Fitting a small helical binder to a DUF397 protein

How does a binder cover a surface that is oily in one place and charged right beside it? That is the problem posed by our target, a DUF397 domain-containing protein from Actinomycetes, whose site mixes aromatic and aliphatic side chains with acidic groups and exposed backbone. Covering the oily parts is generally favorable, but a polar group that loses its water needs a new partner.

The target sequence is: MYSNGVPADSITNVTWVKATASDGIGGNCVEIARLEEGHVALRNSRDTSGPALVYNSAEWKAFLAGAKSGEFDGMTV

The starting binder, 85 residues with three helices, is: MSDSDESKDSKGVRVARAAARSLARAEKEAAKESGKETKEEILEKLEDTLDNLANFLKDYLGLSDEKAEKVKKVMVKGLKEVLEQ

Predicted starting complex, target first:
């Protein structure tokens, strides 16, 4: 059970999968791990000791659905 | 009706904003404990992470550059709100 912002290297016994085809030093990609209970962790491939984003299953689904359906499009930027 | 703020946002937006704020709070606390990072350094690091998240959304969901950038900007605003306190 991990909170948002925990050091990504404190998340153990998981497989981190690159989310893009980035291979280079300048590559910008997240890596994603599936955690217990449907939680998902994301880390910056360039900062694997840095903070991880952690979502439970409901949060992850809501985030993705919101992004896809345009919920963010009307927000003030 | 405008009590305001987060109770009126769509759930996806609320999740994203809360995640960004928690991320900034965690890093701010770590920097206070260590004394090693400025808030400018924290912001740069976290913006890089959110830029990578935006790229993921483009690849995974097929979002346009513009839509993915909107997600990033909402989350970055949440980071800045925390870091400016």
């Amino acid at each position: 059970m991990y909170s948002n912002g925990v050091p990504a290297d404190s998340i153990t016994n998981v497989t981190w999968v690159k989310a893009t085809a980035s291979d280079g030093i300048g590559g910008n990609c997240v890596e994603i791990a599936r955690l217990e209970e449907g939680h998902v962790a994301l880390r910056n491939s360039r900062d694997t000791s840095g903070p991880a984003l952690v979502y439970n299953s409901a949060e992850w689904k809501a985030f993705l659905a919101g992004a896809k359906s345009g919920e963010f499009d009307g927000m003030t930027v | 009706m405008s009590d305001s703020d987060e109770s009126k946002d769509s759930k996806g937006v609320r999740v994203a904003r809360a995640a960004a704020r928690s991320l900034a709070r965690a890093e701010k606390e770590a920097a206070k404990e260590s004394g090693k990072e400025t808030k400018e350094e924290i912001l740069e690091k976290l913006e890089d992470t959110l830029d990578n998240l935006a790229n993921f959304l483009k690849d995974y969901l097929g979002l346009s550059d513009e839509k993915a950038e909107k997600v990033k900007k909402v989350m970055v605003k949440g980071l800045k709100e925390v870091l400016e306190q």

All structures and binding outcomes here are computed, and none is measured. Each design makes a single swap in the best design so far, which at first is the starting binder.

True or false: swapping leucine 23 to threonine is predicted to improve on the starting binder. False, it does worse. In the first helix, Leu23 packs against the target's Pro51 and Leu53. Threonine keeps Pro51 and touches Gly5 but loses Leu53, and hydrogen bonds from the binder's Gly12 and Thr49 also disappear. A shorter, more polar side chain probably covers this oily patch less well.

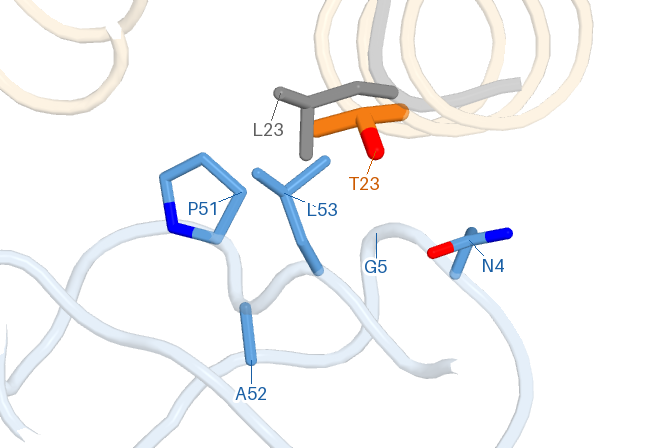
Leucine 23 to threonine beside target Gly5, Pro51 and Leu53, with the old side chain gray, the new one orange and target residues blue. Throughout, dashed lines are the polar contacts of just the one model drawn; the text follows the consensus of the predictions, so the two can differ.

Does aspartate 59 to asparagine leave the target more firmly bound in the model? No, about as firmly. Either side chain, on the second helix, only grazes the target's Thr20, so the negative charge seems to matter little here.

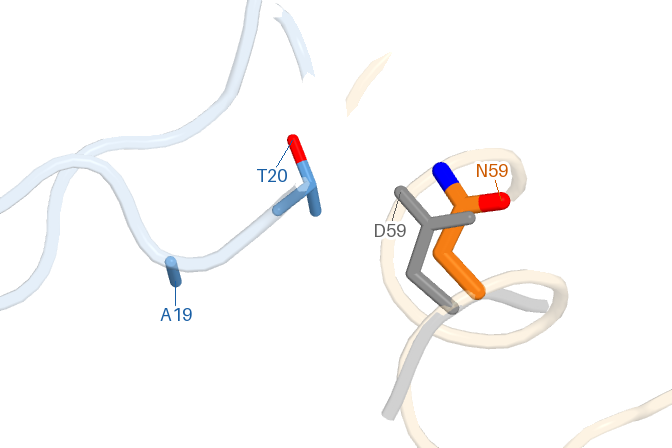
Aspartate 59 to asparagine near target Ala19 and Thr20.

Assume we swap alanine 19 to lysine. Is binding predicted to drop? No, it is predicted to rise. On the first helix, Ala19 simply rests against the target's Tyr55. Lysine keeps that contact, forms a salt bridge with Glu59, and hydrogen-bonds to Asn4 and the backbone of Val54. Its long carbon chain can lie along the ring while its charged tip finds polar partners, which plausibly explains the gain. The binder's Ser22 and Asp59 also gain hydrogen bonds, and we carry Lys19 forward.

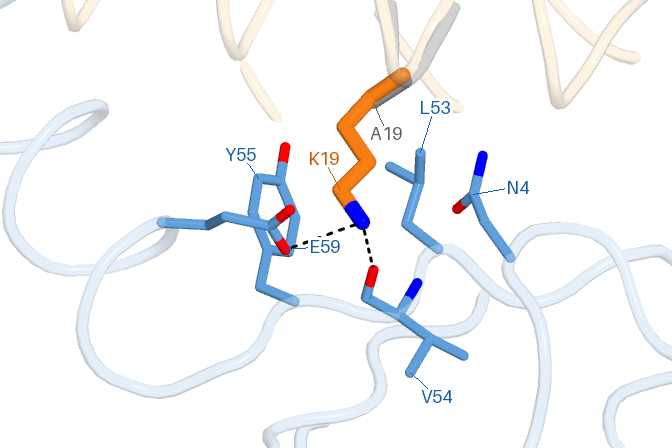
Alanine 19 to lysine among target Asn4, Val54, Tyr55 and Glu59.

True or false: leucine 53 to proline would beat the best design so far in predicted binding. False, it falls far behind. The binder's Leu53 sits within the second helix and packs on the target's Phe63. With proline, no reliable bound arrangement emerges. Proline lacks the backbone hydrogen that a helix uses for bonding, so it may distort the helix as well as remove an oily contact.

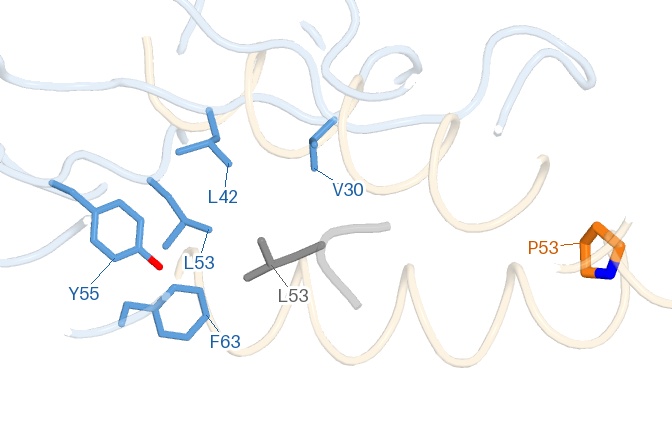
Leucine 53 to proline, laid onto the earlier design's pose, near target Leu53, Tyr55 and Phe63.

What about leucine 57 to arginine: is the target expected to be held more firmly? No, far less firmly. One helical turn along, Leu57 also packs on the target's Phe63. The arginine design has no dependable pose, so we cannot read new contacts, but a large charged group is probably hard to accommodate in such nonpolar surroundings.

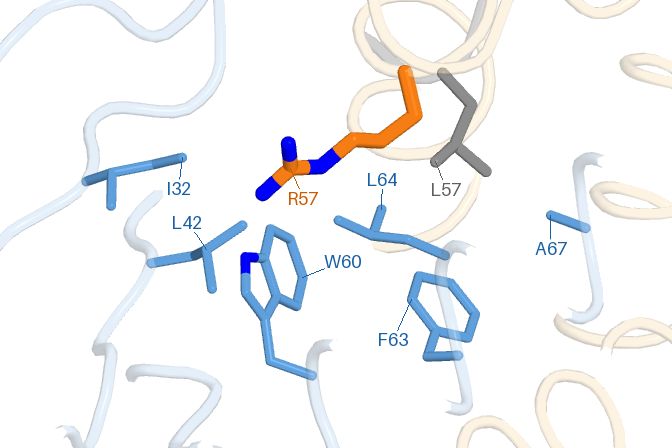
Leucine 57 to arginine, laid onto the earlier design's pose, near target Trp60, Phe63 and Leu64.

Suppose we change serine 7 to leucine. Does predicted binding fall? No, it stays about level. This position lies in the loop before the first helix, and neither residue makes lasting contact with the target. The binder's Asn52 gains contacts with the target's Cys29 and Val30, without evident benefit. An oily side chain presumably needs a surface to cover before it can help.

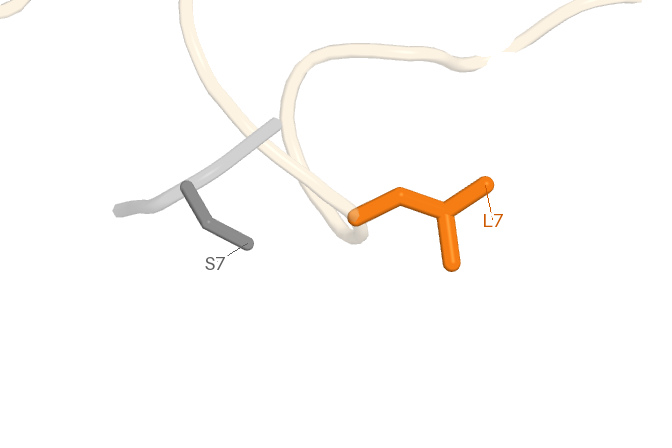
Serine 7 to leucine, with the old binder laid onto the new pose and no target residue close enough to draw.

True or false: phenylalanine 56 to aspartate should outperform the best design so far. False, it is predicted to bind far worse. From the second helix, Phe56 fills a hydrophobic pocket formed by the target's Ala19, Val30, Ile32 and Trp60. Aspartate instead lies against Asn28, Cys29 and Val30, hydrogen-bonding to the backbone of the latter two, while the binder's Tyr60 picks up the target's Ala19 and Ile32. The new bonds apparently cannot repay the loss of the buried ring.

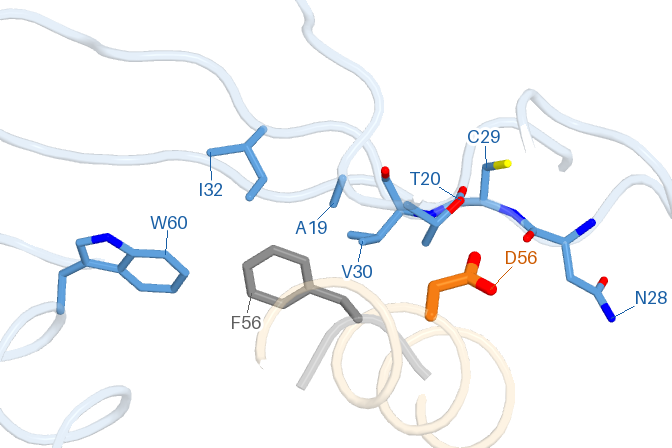
Phenylalanine 56 to aspartate among target Ala19, Cys29, Val30, Ile32 and Trp60.

Would you expect aspartate 59 to phenylalanine to tighten the modelled binding? It does not, and the two come out about even. In the best design so far, Asp59 hydrogen-bonds to the target's Thr20 and Ser22, whereas phenylalanine merely brushes Thr20 and Ala21. Contacts elsewhere shift in both directions. Taken with the asparagine result, this suggests a tolerant position whose hydrogen bonds add little.

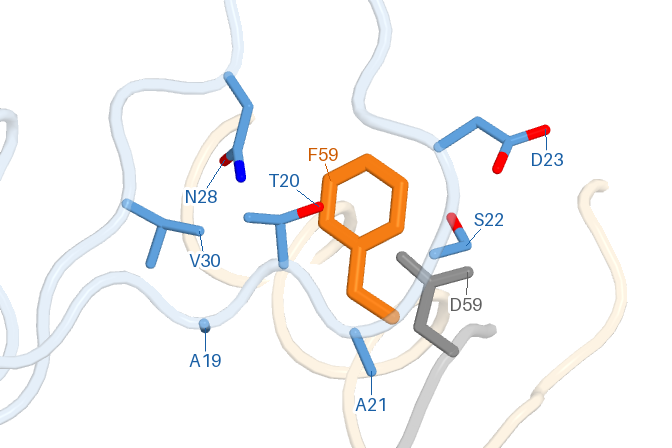
Aspartate 59 to phenylalanine beside target Thr20, Ala21 and Ser22.

Assume methionine 75 to isoleucine is introduced. Is binding predicted to weaken? Yes, it is. Both side chains pack on the target's Phe63 from the third helix, and other contacts are both gained and lost, so the contacts do not explain the result. Perhaps flexible methionine fits against the ring better than stiff, branched isoleucine.

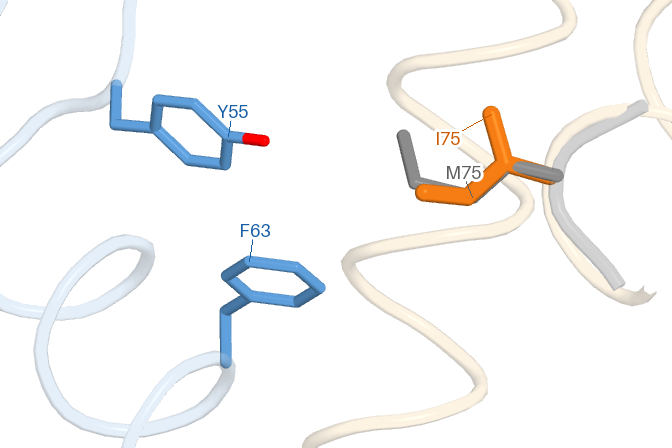
Methionine 75 to isoleucine near target Tyr55 and Phe63.

True or false: leucine 57 to glutamate improves predicted binding. False, it weakens it. Where leucine packs on the target's Phe63, glutamate hardly reaches the ring, and the binder's Asp48 loses its hydrogen bond to the target's Asn44. The penalty is smaller than with arginine, but both charges fare badly, which suggests that this position needs a hydrophobic side chain.

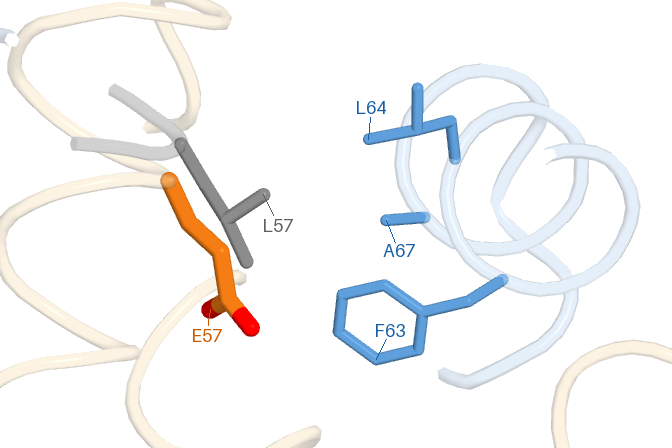
Leucine 57 to glutamate near target Phe63, Leu64 and Ala67.

Does aspartate 9 to glutamate give a firmer computed hold on the target? No, much the same hold. In the binder's opening loop, Asp9 only skims the target's Met75, and glutamate finds no steady partner. The swap keeps the charge, and there is little contact to lose.

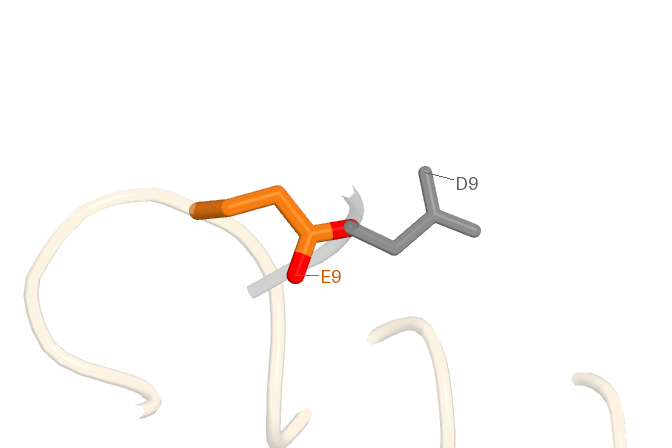
Aspartate 9 to glutamate, with the old binder laid onto the new pose and no target residue near enough to show.

Imagine we swap lysine 19 to phenylalanine. Is binding expected to drop? Yes, and by a lot. Phenylalanine still packs on the target's Tyr55 but gives up lysine's salt bridge to Glu59 and its hydrogen bonds to Asn4 and Val54. Further along the helix, the binder's Leu23 and Glu27 lose the target's Pro51. Since alanine also touches Tyr55, lysine's advantage probably comes from its polar partners, and a rigid ring may disturb the helix's seating too.

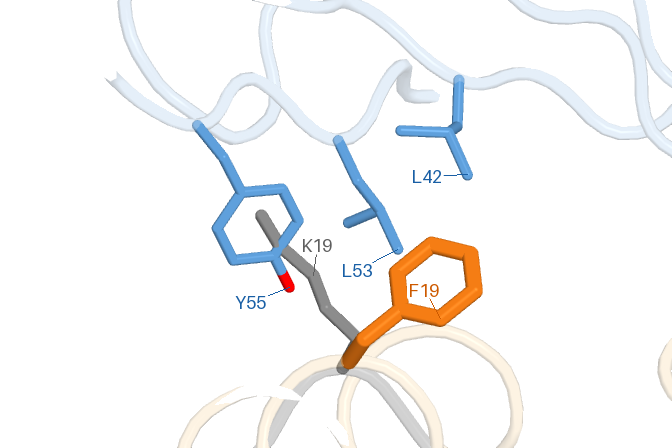
Lysine 19 to phenylalanine, with the old binder laid onto the new pose, near target Leu42, Leu53 and Tyr55.

True or false: glycine 12 to phenylalanine would surpass the best design so far. False, predicted binding is much worse. Gly12, early in the first helix, hydrogen-bonds through its backbone to the target's Glu71. Phenylalanine loses that bond and packs on Phe63, Gly66 and Ala67, while the binder's Val13, Val15 and Ala16 lose contact with the target's Glu71, Tyr55 and Phe72, respectively. The ring likely acts as a wedge where glycine allows a close approach.

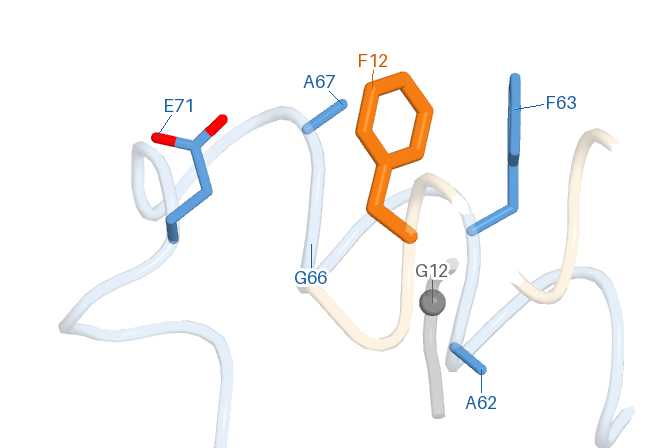
Glycine 12 to phenylalanine beside target Phe63, Gly66, Ala67 and Glu71.

Is the target predicted to be bound more firmly after phenylalanine 56 to methionine? No, less firmly. Methionine keeps the target's Ala19, Val30 and Trp60 but misses Ile32, and the binder's Asn52 loses its hydrogen bond to the target's Asn44. It costs less than aspartate does, suggesting that the pocket rewards both oiliness and enough bulk to fill it.

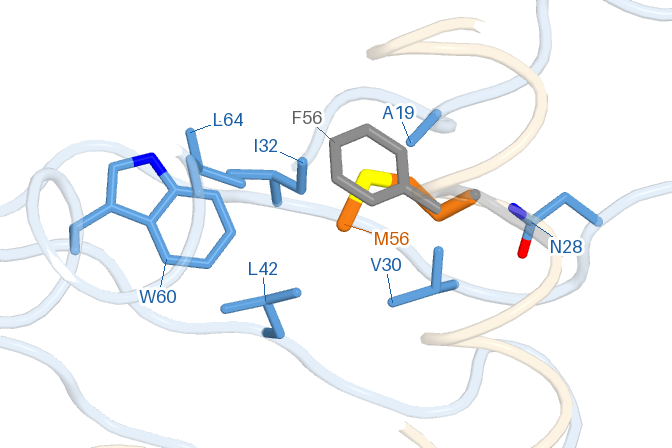
Phenylalanine 56 to methionine among target Ala19, Val30, Ile32 and Trp60.

Assume a swap of glutamate 27 to lysine. Does modelled binding decline? Yes, it declines. On the first helix, Glu27 packs against the target's Pro51, which lysine scarcely touches, and the binder's Asn52 loses contact with the target's Cys29. Looser packing may contribute, but no salt bridge to the target is lost, so the role of the reversed charge is unclear.

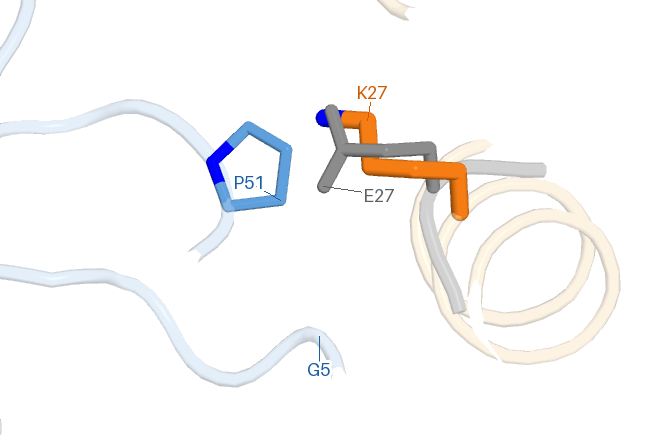
Glutamate 27 to lysine near target Gly5 and Pro51.

True or false: lysine 45 to arginine is predicted to outperform the best design so far. True, it does better. On the second helix, Lys45 makes only glancing contact with the target's Asp47 and Pro51. Arginine forms a salt bridge with Asp47, probably because its broad, flat tip reaches and pairs with the carboxylate more readily. The binder's Asp59 loses its bond to the target's Thr20, again suggesting that bond is dispensable. We keep Arg45 alongside Lys19.

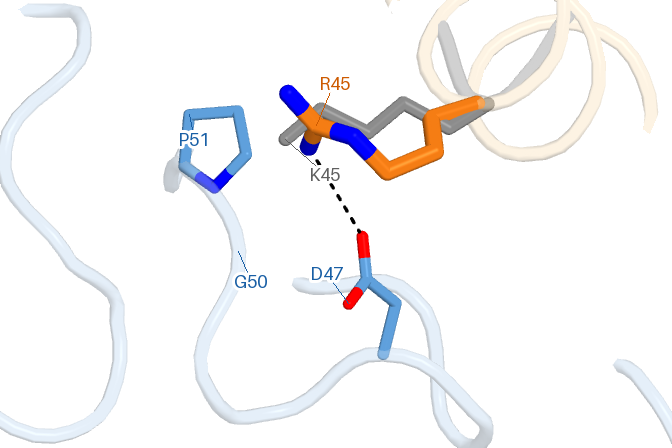
Lysine 45 to arginine near target Asp47, Gly50 and Pro51.

Does lysine 67 to arginine leave the target more firmly bound in the prediction? Yes, more firmly. On the third helix, Lys67 already forms a salt bridge with the target's Asp73. Arginine preserves it, adds a hydrogen bond to the backbone of Lys68 and packs on Gly70. Nearby, the binder's Lys70 gains a hydrogen bond to the backbone of the target's Asp73. Arginine's ability to engage several partners at once likely helps, and we keep the swap.

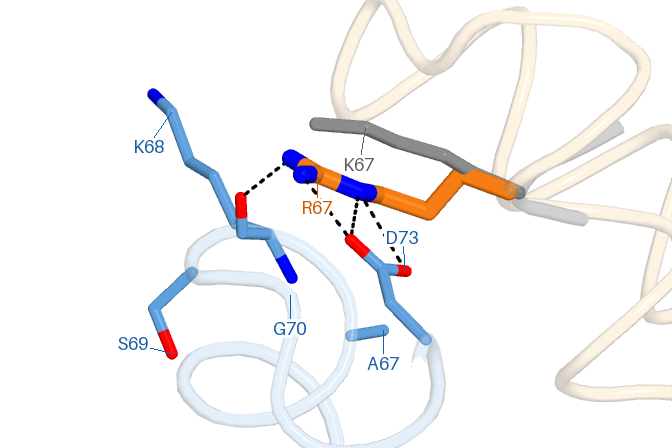
Lysine 67 to arginine beside target Lys68, Gly70 and Asp73.

The best design overall therefore carries Lys19, Arg45 and Arg67. Its modelled interface is confident, and it is predicted to bind far better than the starting binder.

Its sequence is: MSDSDESKDSKGVRVARAKARSLARAEKEAAKESGKETKEEILERLEDTLDNLANFLKDYLGLSDERAEKVKKVMVKGLKEVLEQ

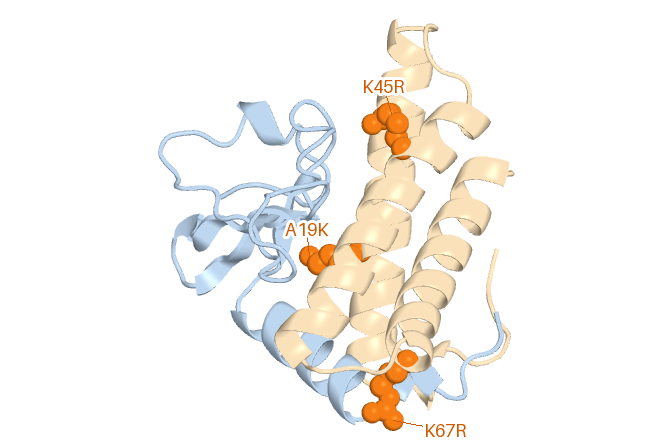
The whole final complex, with the target pale blue, the binder pale orange and the side chains that differ from the start as orange spheres.

So what does this target want from a binder? The predictions favor a well-filled hydrophobic center: Phe56 in the pocket by the target's Val30, Ile32 and Trp60; Leu53, Leu57 and Met75 against its Phe63; and Leu23 over its Pro51 and Leu53. They favor glycine at binder position 12, where the helix comes close, and glutamate over lysine at 27.

Around that center, they favor long, positive side chains with specific acidic partners on the target: Lys19 with Glu59, Arg45 with Asp47, and Arg67 with Asp73. Binder positions 7, 9 and 59 appear indifferent to the swaps tried. The predictions argue against charge in the oily center, smaller or poorly fitting replacements there, proline within the second helix, and bulky rings at positions 12 and 19.